The target is a plasmid stabilization system protein from Planctomycetaceae.

Target sequence: MARIILTAAAKNDLATIWSYIANDNPTAADKLLAQIDATFDLIRKSSDIGFSVENISPGLRCKPVKRNYLIFYKVSDSDIYIVHVLHAARDYERLFPS

Starting antibody Fv (H: marks the heavy chain and L: the light, each numbered sequentially; target residues have no prefix): VH: QVQLVQSGAEVKKPGSSVKVSCKASGGSSKIHPVSWVRQAPGQGLEWMGWIDTFVNATNYAQKFQGRVIITADESSNTAYMELNSLKSEDTAVYYCAKLDESQIYYSDYTYDTILSIWGQGTMVTVSS VL: DIVLTQTPLSLPVSLGDQASISCRSSQSLKDFFGYNDLHWYLQKPGQSPKLLIYKASNRLSGVPDRFSGSGSGTDFTLKISRVEAEDLGVYFCSQDLLNSPITFGAGTKLELK

Here is the predicted structure of the unmutated complex.
């Protein structure tokens, strides 16, 4: 079974999302946490469930979460590295190596 | 099983630079992401920065911003920390450290900022 | 920066004693998933730090079960149920809650009376 490993960038993304939502709407923040957690579990069970985005970065995969969030991840040595969690409207392509 | 092996001790003059290497060997772990931490004689631990090539990012503690350069070479599985404009206060043991994923249970999410394996340390002495 | 305050700074013990070391954070260390991003290290003389406990209470593989970590938010404790000679050294707490910087406590020296 694959491990979920969050990069420092992904950890910072989650902290930013939480601060954006939880001050005004803690119920919405809890729901998003549950959706992200459920999506990580899906990726753990089948790492090819997200679509390939090689055009952004080599080996990068993306799995959408409800409410317009995207989970970006890479598979390395059978483990899953969550590299970013971002809102879909954001100009995220600049955050990845070519 | 994974080991981090650092370059040997160095003696430097004030105003010069030092570049310390850190190679991952003896397992499947890659060198990145990796942090650098130093310890002056008889003192505590001080985080200097890290590099993560998954997201093409480096991050440096503000104290070292402008003096430290952290790089990694994936082909040789080696990371480097270069500290410029050395002062006597930079005399310390310099460590590289990273997560060894094999030490973490499957049931938990984990973070690559957790420093579960450390190099042996590199003594850098800055003296006039 | 998040400040970690360890007490005591020196802890004299006899072999077989229970030892307890406190780490207090200047702010809550709970992250998005509710984990406490607080870790415990042992540094023996002349050696690199070794991770013992990650995320407040999880023993790293190979760490004896006489070590236990507890606490939440701002207050954390490392306990050693029966001190052995190999346990002597300096214990550090550390946090990685935010992307930068990682910070460490000043250390607690566990030493023989």
């Amino acid at each position: 079974m694959a491990r979920i490993i969050l990069t420092a960038a992904a950890k910072n993304d989650l902290a930013t999302i939480w601060s954006y939502i939880a001050n005004d709407n803690p119920t919405a923040a809890d729901k998003l946490l549950a959706q992200i957690d459920a999506t990580f579990d899906l990726i753990r069970k089948s790492s090819d469930i997200g679509f390939s985005v090689e055009n952004i970065s080599p080996g990068l995969r993306c799995k959408p979460v409800k409410r317009n969030y995207l989970i970006f991840y890479k598979v390395s040595d059978s483990d899953i590295y969550i590299v970013h969690v971002l809102h879909a409207a954001r100009d995220y392509e600049r955050l990845f190596p070519s | 099983q994974v080991q981090l092996v650092q370059s040997g001790a160095e003696v430097k003059k004030p105003g010069s630079s030092v570049k310390v290497s850190c190679k991952a060997s003896g397992g499947s772990s890659k060198i990145h992401p990796v942090s650098w931490v130093r310890q002056a004689p008889g003192q505590g631990l001080e985080w200097m920065g890290w590099i993560d090539t998954f997201v093409n990012a480096t991050n440096y503690a503000q104290k070292f911003q402008g003096r430290v350069i952290i790089t990694a070479d994936e082909s040789s599985n080696t990371a480097y920390m270069e500290l410029n404009s050395l002062k006597s206060e930079d005399t310390a043991v310099y460590y590289c450290a990273k997560l060894d994923e094999s030490q973490i249970y499957y049931s938990d999410y984990t973070y690559d900022t957790i420093l579960s394996i450390w190099g042996q340390g590199t003594m850098v002495t800055v003296s006039s | 920066d998040i400040v970690l305050t360890q007490t005591p700074l020196s802890l004299p013990v006899s072999l077989g004693d229970q030892a307890s070391i406190s780490c207090r954070s200047s702010q809550s260390l709970k992250d998005f998933f509710g984990y406490n991003d607080l870790h415990w290290y042992l540094q023996k003389p002349g050696q690199s730090p070794k991770l013992l406990i990650y995320k407040a209470s999880n023993r790293l593989s190979g760490v004896p079960d006489r070590f236990s970590g507890s606490g939440s938010g701002t207050d954390f404790t490392l306990k050693i149920s029966r001190v052995e000679a190999e346990d002597l050294g300096v214990y550090f707490c550390s946090q990685d809650l935010l992307n930068s910087p990682i910070t460490f406590g000043a250390g607690t020296k566990l030493e023989l009376k």

Every structure and binding effect described here is a computational prediction, not a measurement.

Q: How is H:Y111V predicted to change binding to the target?

A: It erodes predicted binding. Valine still lies against the target's Leu6 and Lys11, as the CDR-H3 tyrosine does, but nearby H:Tyr109 loses its packing and hydrogen bonds with Asp37. The large ring may help hold this stretch of the loop in position. The starting design remains the running best.

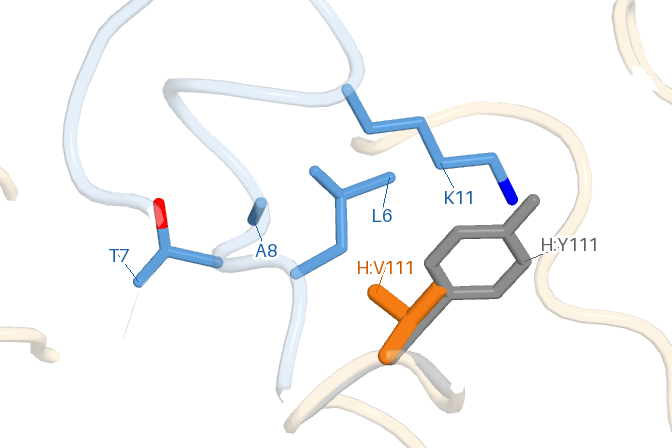
H:Y111V beside Leu6 and Lys11, with the old side chain gray, the new one orange and target residues blue. In every panel, a dashed line is a polar contact in that particular model; the text follows the consensus of the predictions, so the two can differ.

Q: What verdict would you give H:L99G for binding the target?

A: Unfavourable; computed binding goes down. H:Leu99 only grazes Ile5, and glycine makes no lasting contact. H:Glu101 trades packing against Tyr81 for Arg3, while H:Tyr106 leaves Met1. These shifts suggest that the leucine braces CDR-H3 in a way that flexible glycine cannot.

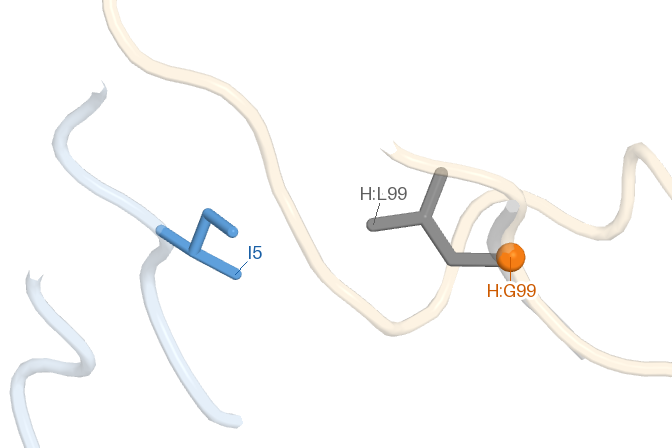
H:L99G beside the target's Ile5.

Q: In your view, is the H:Y109D mutant a gain or a loss for binding?

A: Seemingly neither; the prediction is a wash. H:Tyr109 rests against Ile4, Leu6, Asp37 and Phe40 and hydrogen-bonds to Asp37. Aspartate gives all this up and brings a negative charge close to Asp37. The contacts do not explain why that costs so little. The running best keeps its tyrosine.

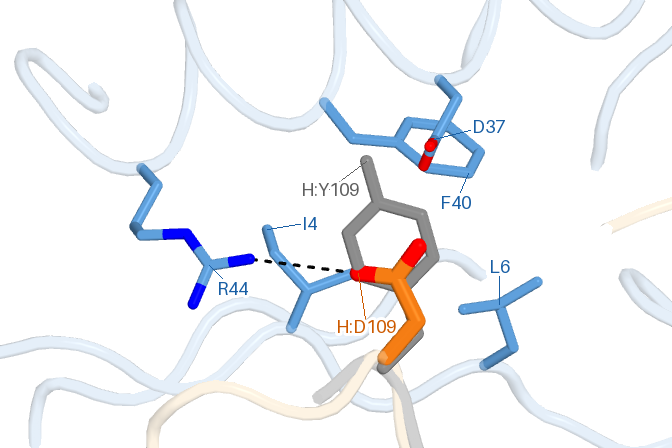
H:Y109D among the target's Ile4, Leu6, Asp37 and Phe40.

Q: Is it true that H:Y111R would leave binding unaffected?

A: No, predicted binding drops sharply. The tyrosine packs against Leu6 and Lys11, whereas the mutant cannot be placed reliably on the target. A positive charge beside Lys11 is plausibly unwelcome, and since valine also falls short, the position seems to prefer an aromatic ring.

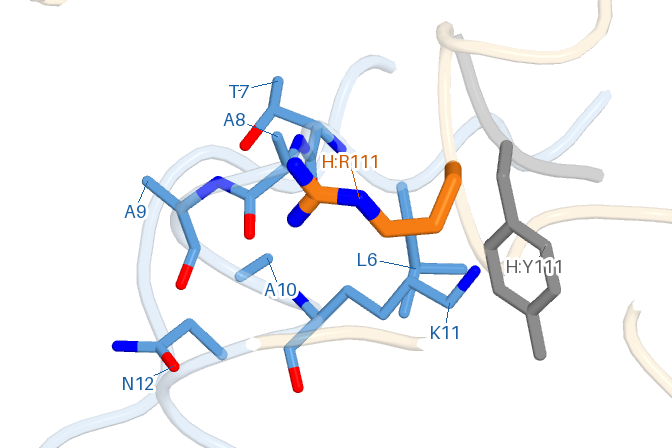
H:Y111R laid onto the earlier design's pose, near the target's Leu6 through Asn12.

Q: True or false: H:I104V/H:Y109S/L:F32K would boost affinity for the target.

A: False; predicted affinity falls steeply. In the running best, H:Ile104 brushes Arg3, H:Tyr109 reaches Ile4, Leu6, Asp37 and Phe40, and L:Phe32 in CDR-L1 covers Leu14, Trp18 and Leu33. The mutant has no dependable binding arrangement. Lysine may suit that hydrophobic helical patch poorly, but the three substitutions cannot be judged separately.

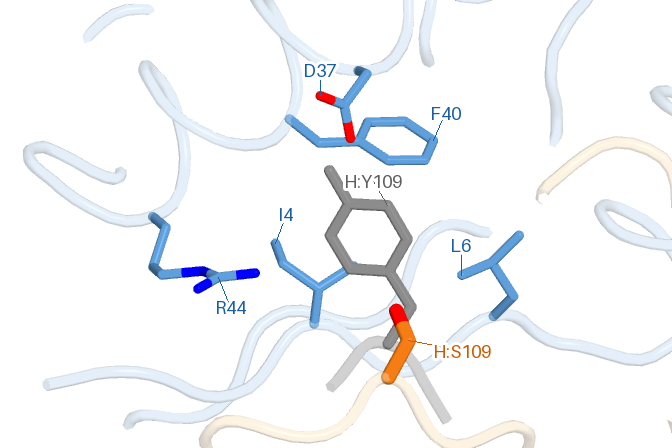
H:Y109S laid onto the earlier design's pose, near the target's Ile4, Leu6, Asp37 and Phe40.

Q: Briefly, what does H:D112M do to binding?

A: It boosts predicted binding. Both residues pair backbone to backbone with Leu6 and touch Thr7. Methionine gives up a hydrogen bond to the Ala8 backbone but reaches Ile5 and Tyr81. A long nonpolar side chain probably suits this face of the target's strands better than a short charged one. This mutant becomes the running best.

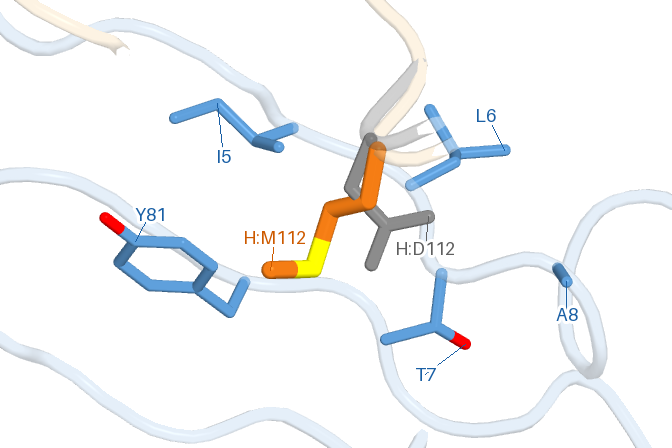
H:D112M with the target's Ile5, Leu6, Thr7, Ala8 and Tyr81.

Q: How would you judge H:D52S/H:T110S/L:F33L for binding?

A: Very unfavourable; modelled binding goes far down. Beforehand, H:Asp52 in CDR-H2 skims Thr7 and Ala8, H:Thr110 pairs its backbone with Ile4 and Leu6, and L:Phe33 sits against Leu14, Leu33 and Phe40. No trustworthy pose emerges for the mutant, so its contacts cannot show which substitution is responsible.

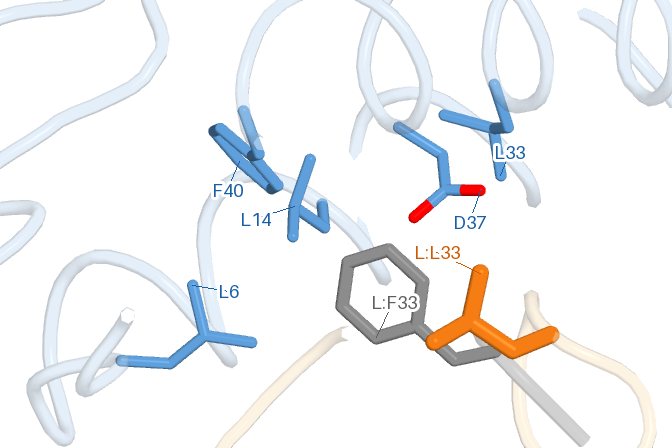
L:F33L near the target's Leu14, Leu33 and Phe40.

Q: Would you call the H:V55A mutant a gain or a loss?

A: Apparently neither; expected binding is about level. H:Val55 in CDR-H2 packs against Ala9, Val83 and His84, while alanine only grazes these and Leu95. That packing seems to contribute little, and the running best keeps valine.

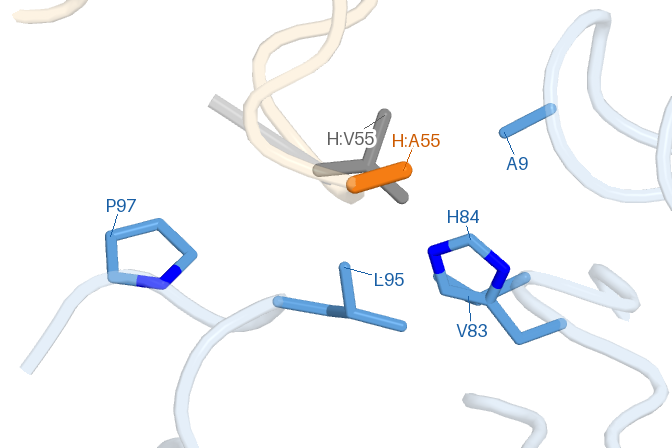
H:V55A near the target's Ala9, Val83, His84 and Leu95.

Q: Would H:H32R/L:F33R/L:L97G leave binding as it is?

A: No, predicted binding rises. L:Arg33 exchanges the phenylalanine's hydrophobic contacts for salt bridges with Asp37 and Asp41, acidic neighbours on a target helix. Neither H:His32 nor H:Arg32 holds a steady contact, and L:Gly97 brushes Lys11 just as the leucine does. Elsewhere, H:Trp50 gains Ala9 and Asn12 and H:Asp52 hydrogen-bonds to Thr7, while H:Phe54 leaves Lys74 and H:Tyr109 loses contacts with Asp37.

Charge pairing is an attractive explanation, though this mutant isolates none of its substitutions. All three enter the running best.

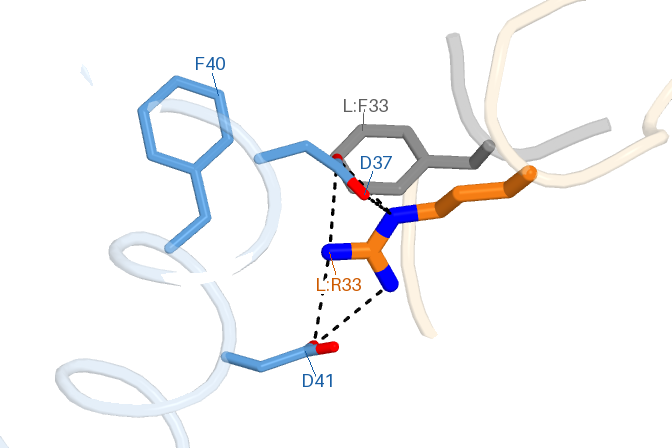
L:F33R with the target's Asp37, Phe40 and Asp41, the old binder laid onto the new pose.

Q: True or false: L:L98E would raise the binder's affinity.

A: False; computed affinity goes down. L:Leu98 in CDR-L3 lies along a helix at Lys11, Leu14 and Ala15. Glutamate loses Leu14 and forms no salt bridge with Lys11, so a nonpolar side chain appears more useful here. The recently gained H:Trp50 and H:Asp52 contacts also disappear, although H:Tyr109 regains a hydrogen bond to Asp37.

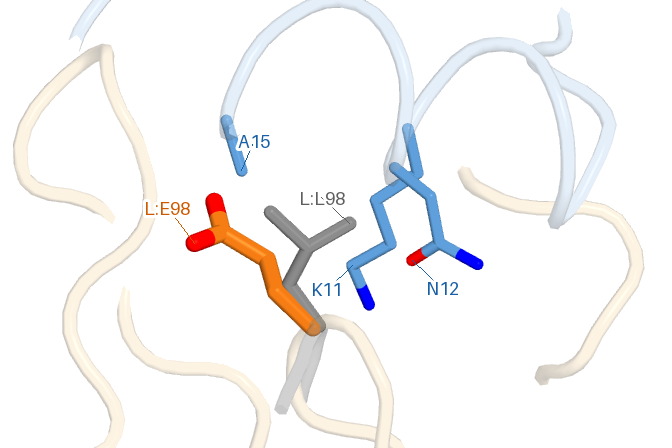
L:L98E with the target's Lys11, Asn12 and Ala15, the old binder laid onto the new pose.

Q: In short, how does H:N59E/H:I104D/L:G97K change binding?

A: It erodes predicted binding severely. The backbone hydrogen bond from H:Ile104 to Arg3 goes, as do the light touches of H:Asn59 on Asn12 and L:Gly97 on Lys11. None of the new charges finds a steady partner on the target. Some contacts appear elsewhere, but H:Trp50 loses Ala9 and Asn12, and H:Asp52 its bond to Thr7. The blame cannot be assigned to one substitution.

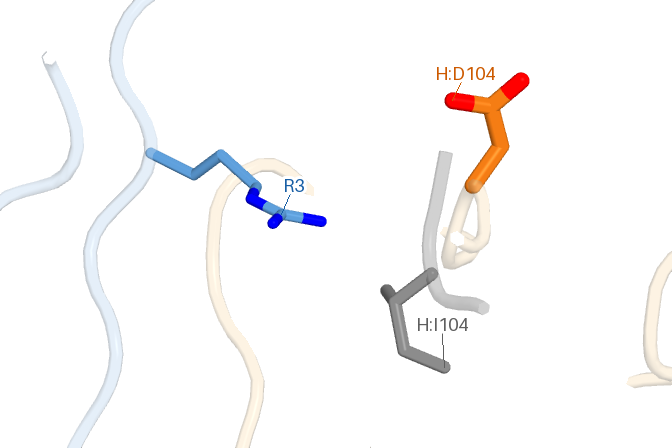
H:I104D beside the target's Arg3.

Q: What is your verdict on H:D52S alone?

A: Strongly unfavourable; modelled binding falls a long way. H:Asp52 hydrogen-bonds to Thr7 and the backbones of Ala8 and Ala9, and nestles against those alanines. Serine keeps only the bond to Ala9. The carboxylate probably caps the start of this helix, where exposed backbone NH groups favor a negative charge, and a short neutral hydroxyl is a poor replacement.

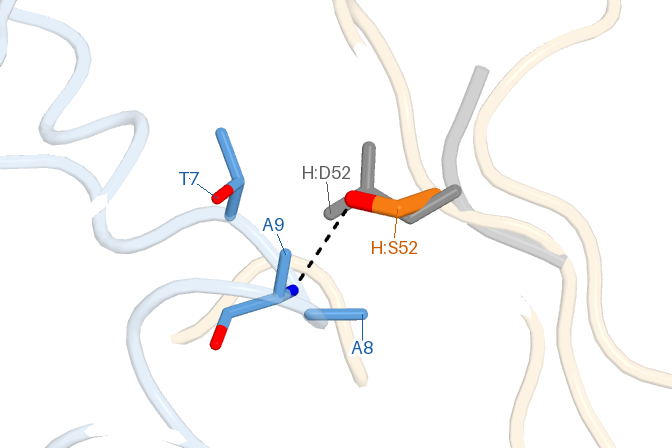
H:D52S with the target's Thr7, Ala8 and Ala9.

Q: Does the L:R33Y mutant strike you as a gain or a loss?

A: Seemingly a large loss in predicted binding. Tyrosine packs against the target's Leu33 and Asp37 and hydrogen-bonds to the Leu33 backbone, but the salt bridges with Asp37 and Asp41 are gone. H:Trp50 and H:Asp52 lose contacts too. This supports the idea that the acidic patch is better served by a positive charge than by an aromatic ring.

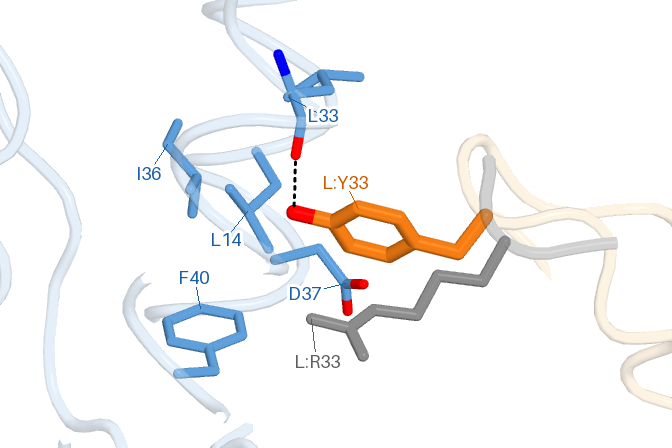
L:R33Y with the target's Leu33, Asp37 and Phe40, the old binder laid onto the new pose.

Q: Is it true that binding would be indifferent to H:T113G?

A: No, computed binding drops greatly. H:Thr113 in CDR-H3 touches Ala8 and Lys11 and hydrogen-bonds to the lysine. Glycine holds none of these contacts, and H:Asp52 loses its bonds to Thr7 and Ala8. The threonine likely grips the helix while also steadying the loop.

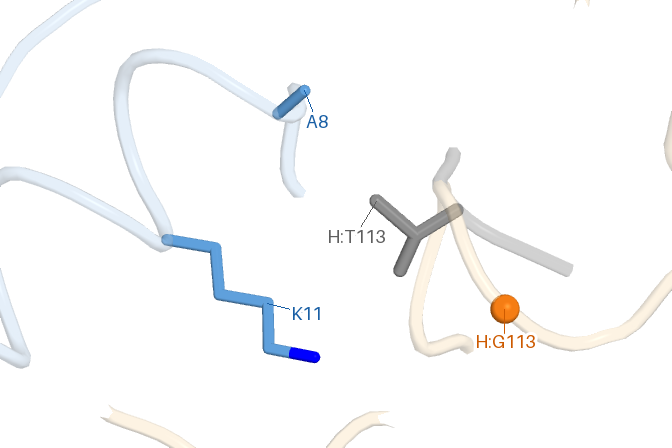
H:T113G beside the target's Ala8 and Lys11.

Q: True or false: H:F54I would strengthen binding.

A: False; predicted affinity declines. H:Phe54 in CDR-H2 spans Thr7, Tyr81 and Val83. Isoleucine keeps Thr7 and Val83 but misses Tyr81. Being hydrophobic is apparently not enough, and the ring's reach to the target's tyrosine may be what matters.

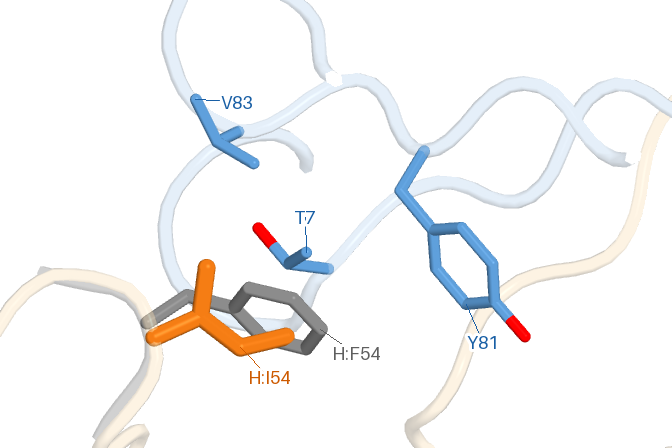
H:F54I with the target's Thr7, Tyr81 and Val83.

Q: What effect does H:T110F have on binding?

A: It improves modelled binding. Phenylalanine preserves the threonine's backbone pairing with Ile4 and Leu6 and adds packing against Arg3 and Ile5. Nearby H:Asp108 now touches Arg3 and engages Arg44 through a salt bridge and a backbone hydrogen bond. The ring plausibly covers more of the strand and settles the loop against it. This substitution joins the running best.

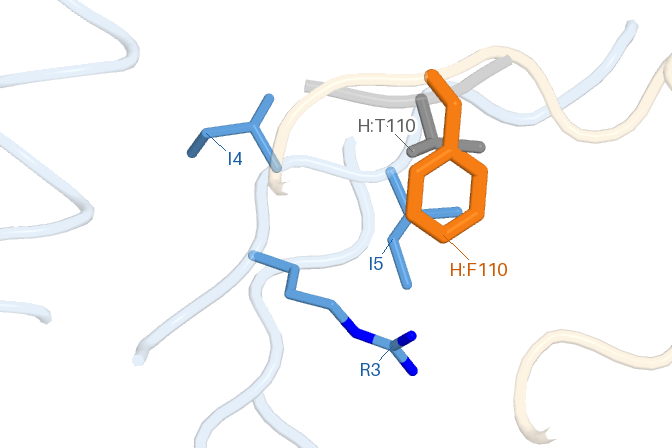
H:T110F along the target's Arg3, Ile4 and Ile5.

Q: What verdict does L:N99S deserve?

A: Neutral; predicted binding is essentially flat. L:Asn99 in CDR-L3 makes only glancing contact with Ala15 and Trp18, and serine makes none that persists. There seems to be little to lose at this rim position, and asparagine stays.

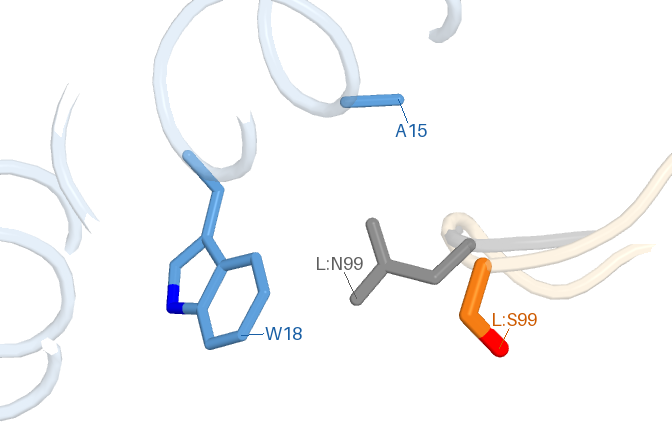
L:N99S near the target's Ala15 and Trp18.

Q: With H:Phe110 in place, is H:D52S a gain or a loss?

A: Seemingly a heavy loss in computed binding. The aspartate's hydrogen bonds to Thr7, Ala8 and Ala9 vanish, and serine has no stable hold on the target. H:Asn56 gains a backbone bond with Leu95, but H:Val55 leaves Val83 and H:Asp108 leaves Arg3. Better packing along the strand apparently cannot replace the helix cap.

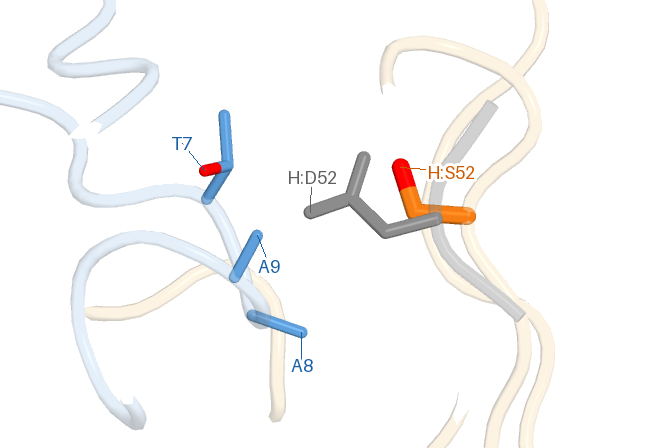
H:D52S beside the target's Thr7, Ala8 and Ala9.

The best design overall carries H:H32R/H:T110F/H:D112M/L:F33R/L:L97G. It is predicted to bind far better than the start, and its interface is modelled with confidence.

Final sequence: VH: QVQLVQSGAEVKKPGSSVKVSCKASGGSSKIRPVSWVRQAPGQGLEWMGWIDTFVNATNYAQKFQGRVIITADESSNTAYMELNSLKSEDTAVYYCAKLDESQIYYSDYFYMTILSIWGQGTMVTVSS VL: DIVLTQTPLSLPVSLGDQASISCRSSQSLKDFRGYNDLHWYLQKPGQSPKLLIYKASNRLSGVPDRFSGSGSGTDFTLKISRVEAEDLGVYFCSQDGLNSPITFGAGTKLELK

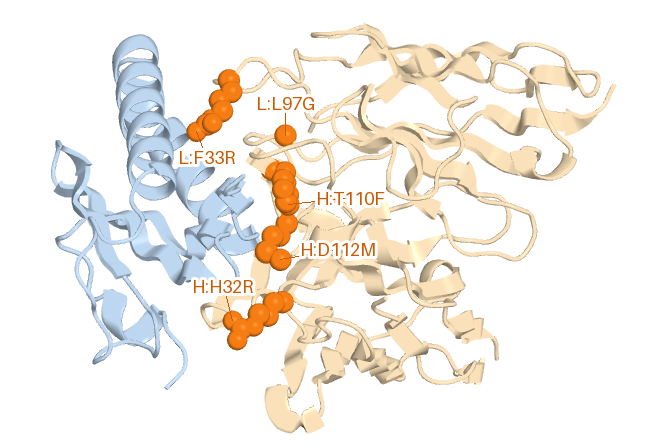
The whole final complex, with the target pale blue, the binder pale orange and side chains that differ from the start as orange spheres.

The predictions favor a binder whose CDR-H3 pairs backbone to backbone with the target's strand at Ile4 and Leu6. Large nonpolar side chains do well along it, with H:Phe110 over Arg3 and Ile5, H:Met112 reaching Ile5 and Tyr81, and aromatic H:Tyr111 against Leu6 and Lys11. Alongside, H:Phe54 supplies a ring for Tyr81 and Val83.

On the helix that begins at Ala8, they favor the carboxylate of H:Asp52 at its tip, hydrogen-bonding H:Thr113 beside Lys11, and hydrophobic L:Leu98 against Leu14. The acidic patch at Asp37 and Asp41 is best met by a positive side chain, L:Arg33.

The substitutions tried singly at H:Val55, H:Tyr109 and L:Asn99 make little predicted difference. The predictions argue against serine in place of H:Asp52, glycine at H:Leu99 or H:Thr113, losing the rings of H:Phe54 or H:Tyr111, putting an acid at L:Leu98, and trading L:Arg33 for tyrosine.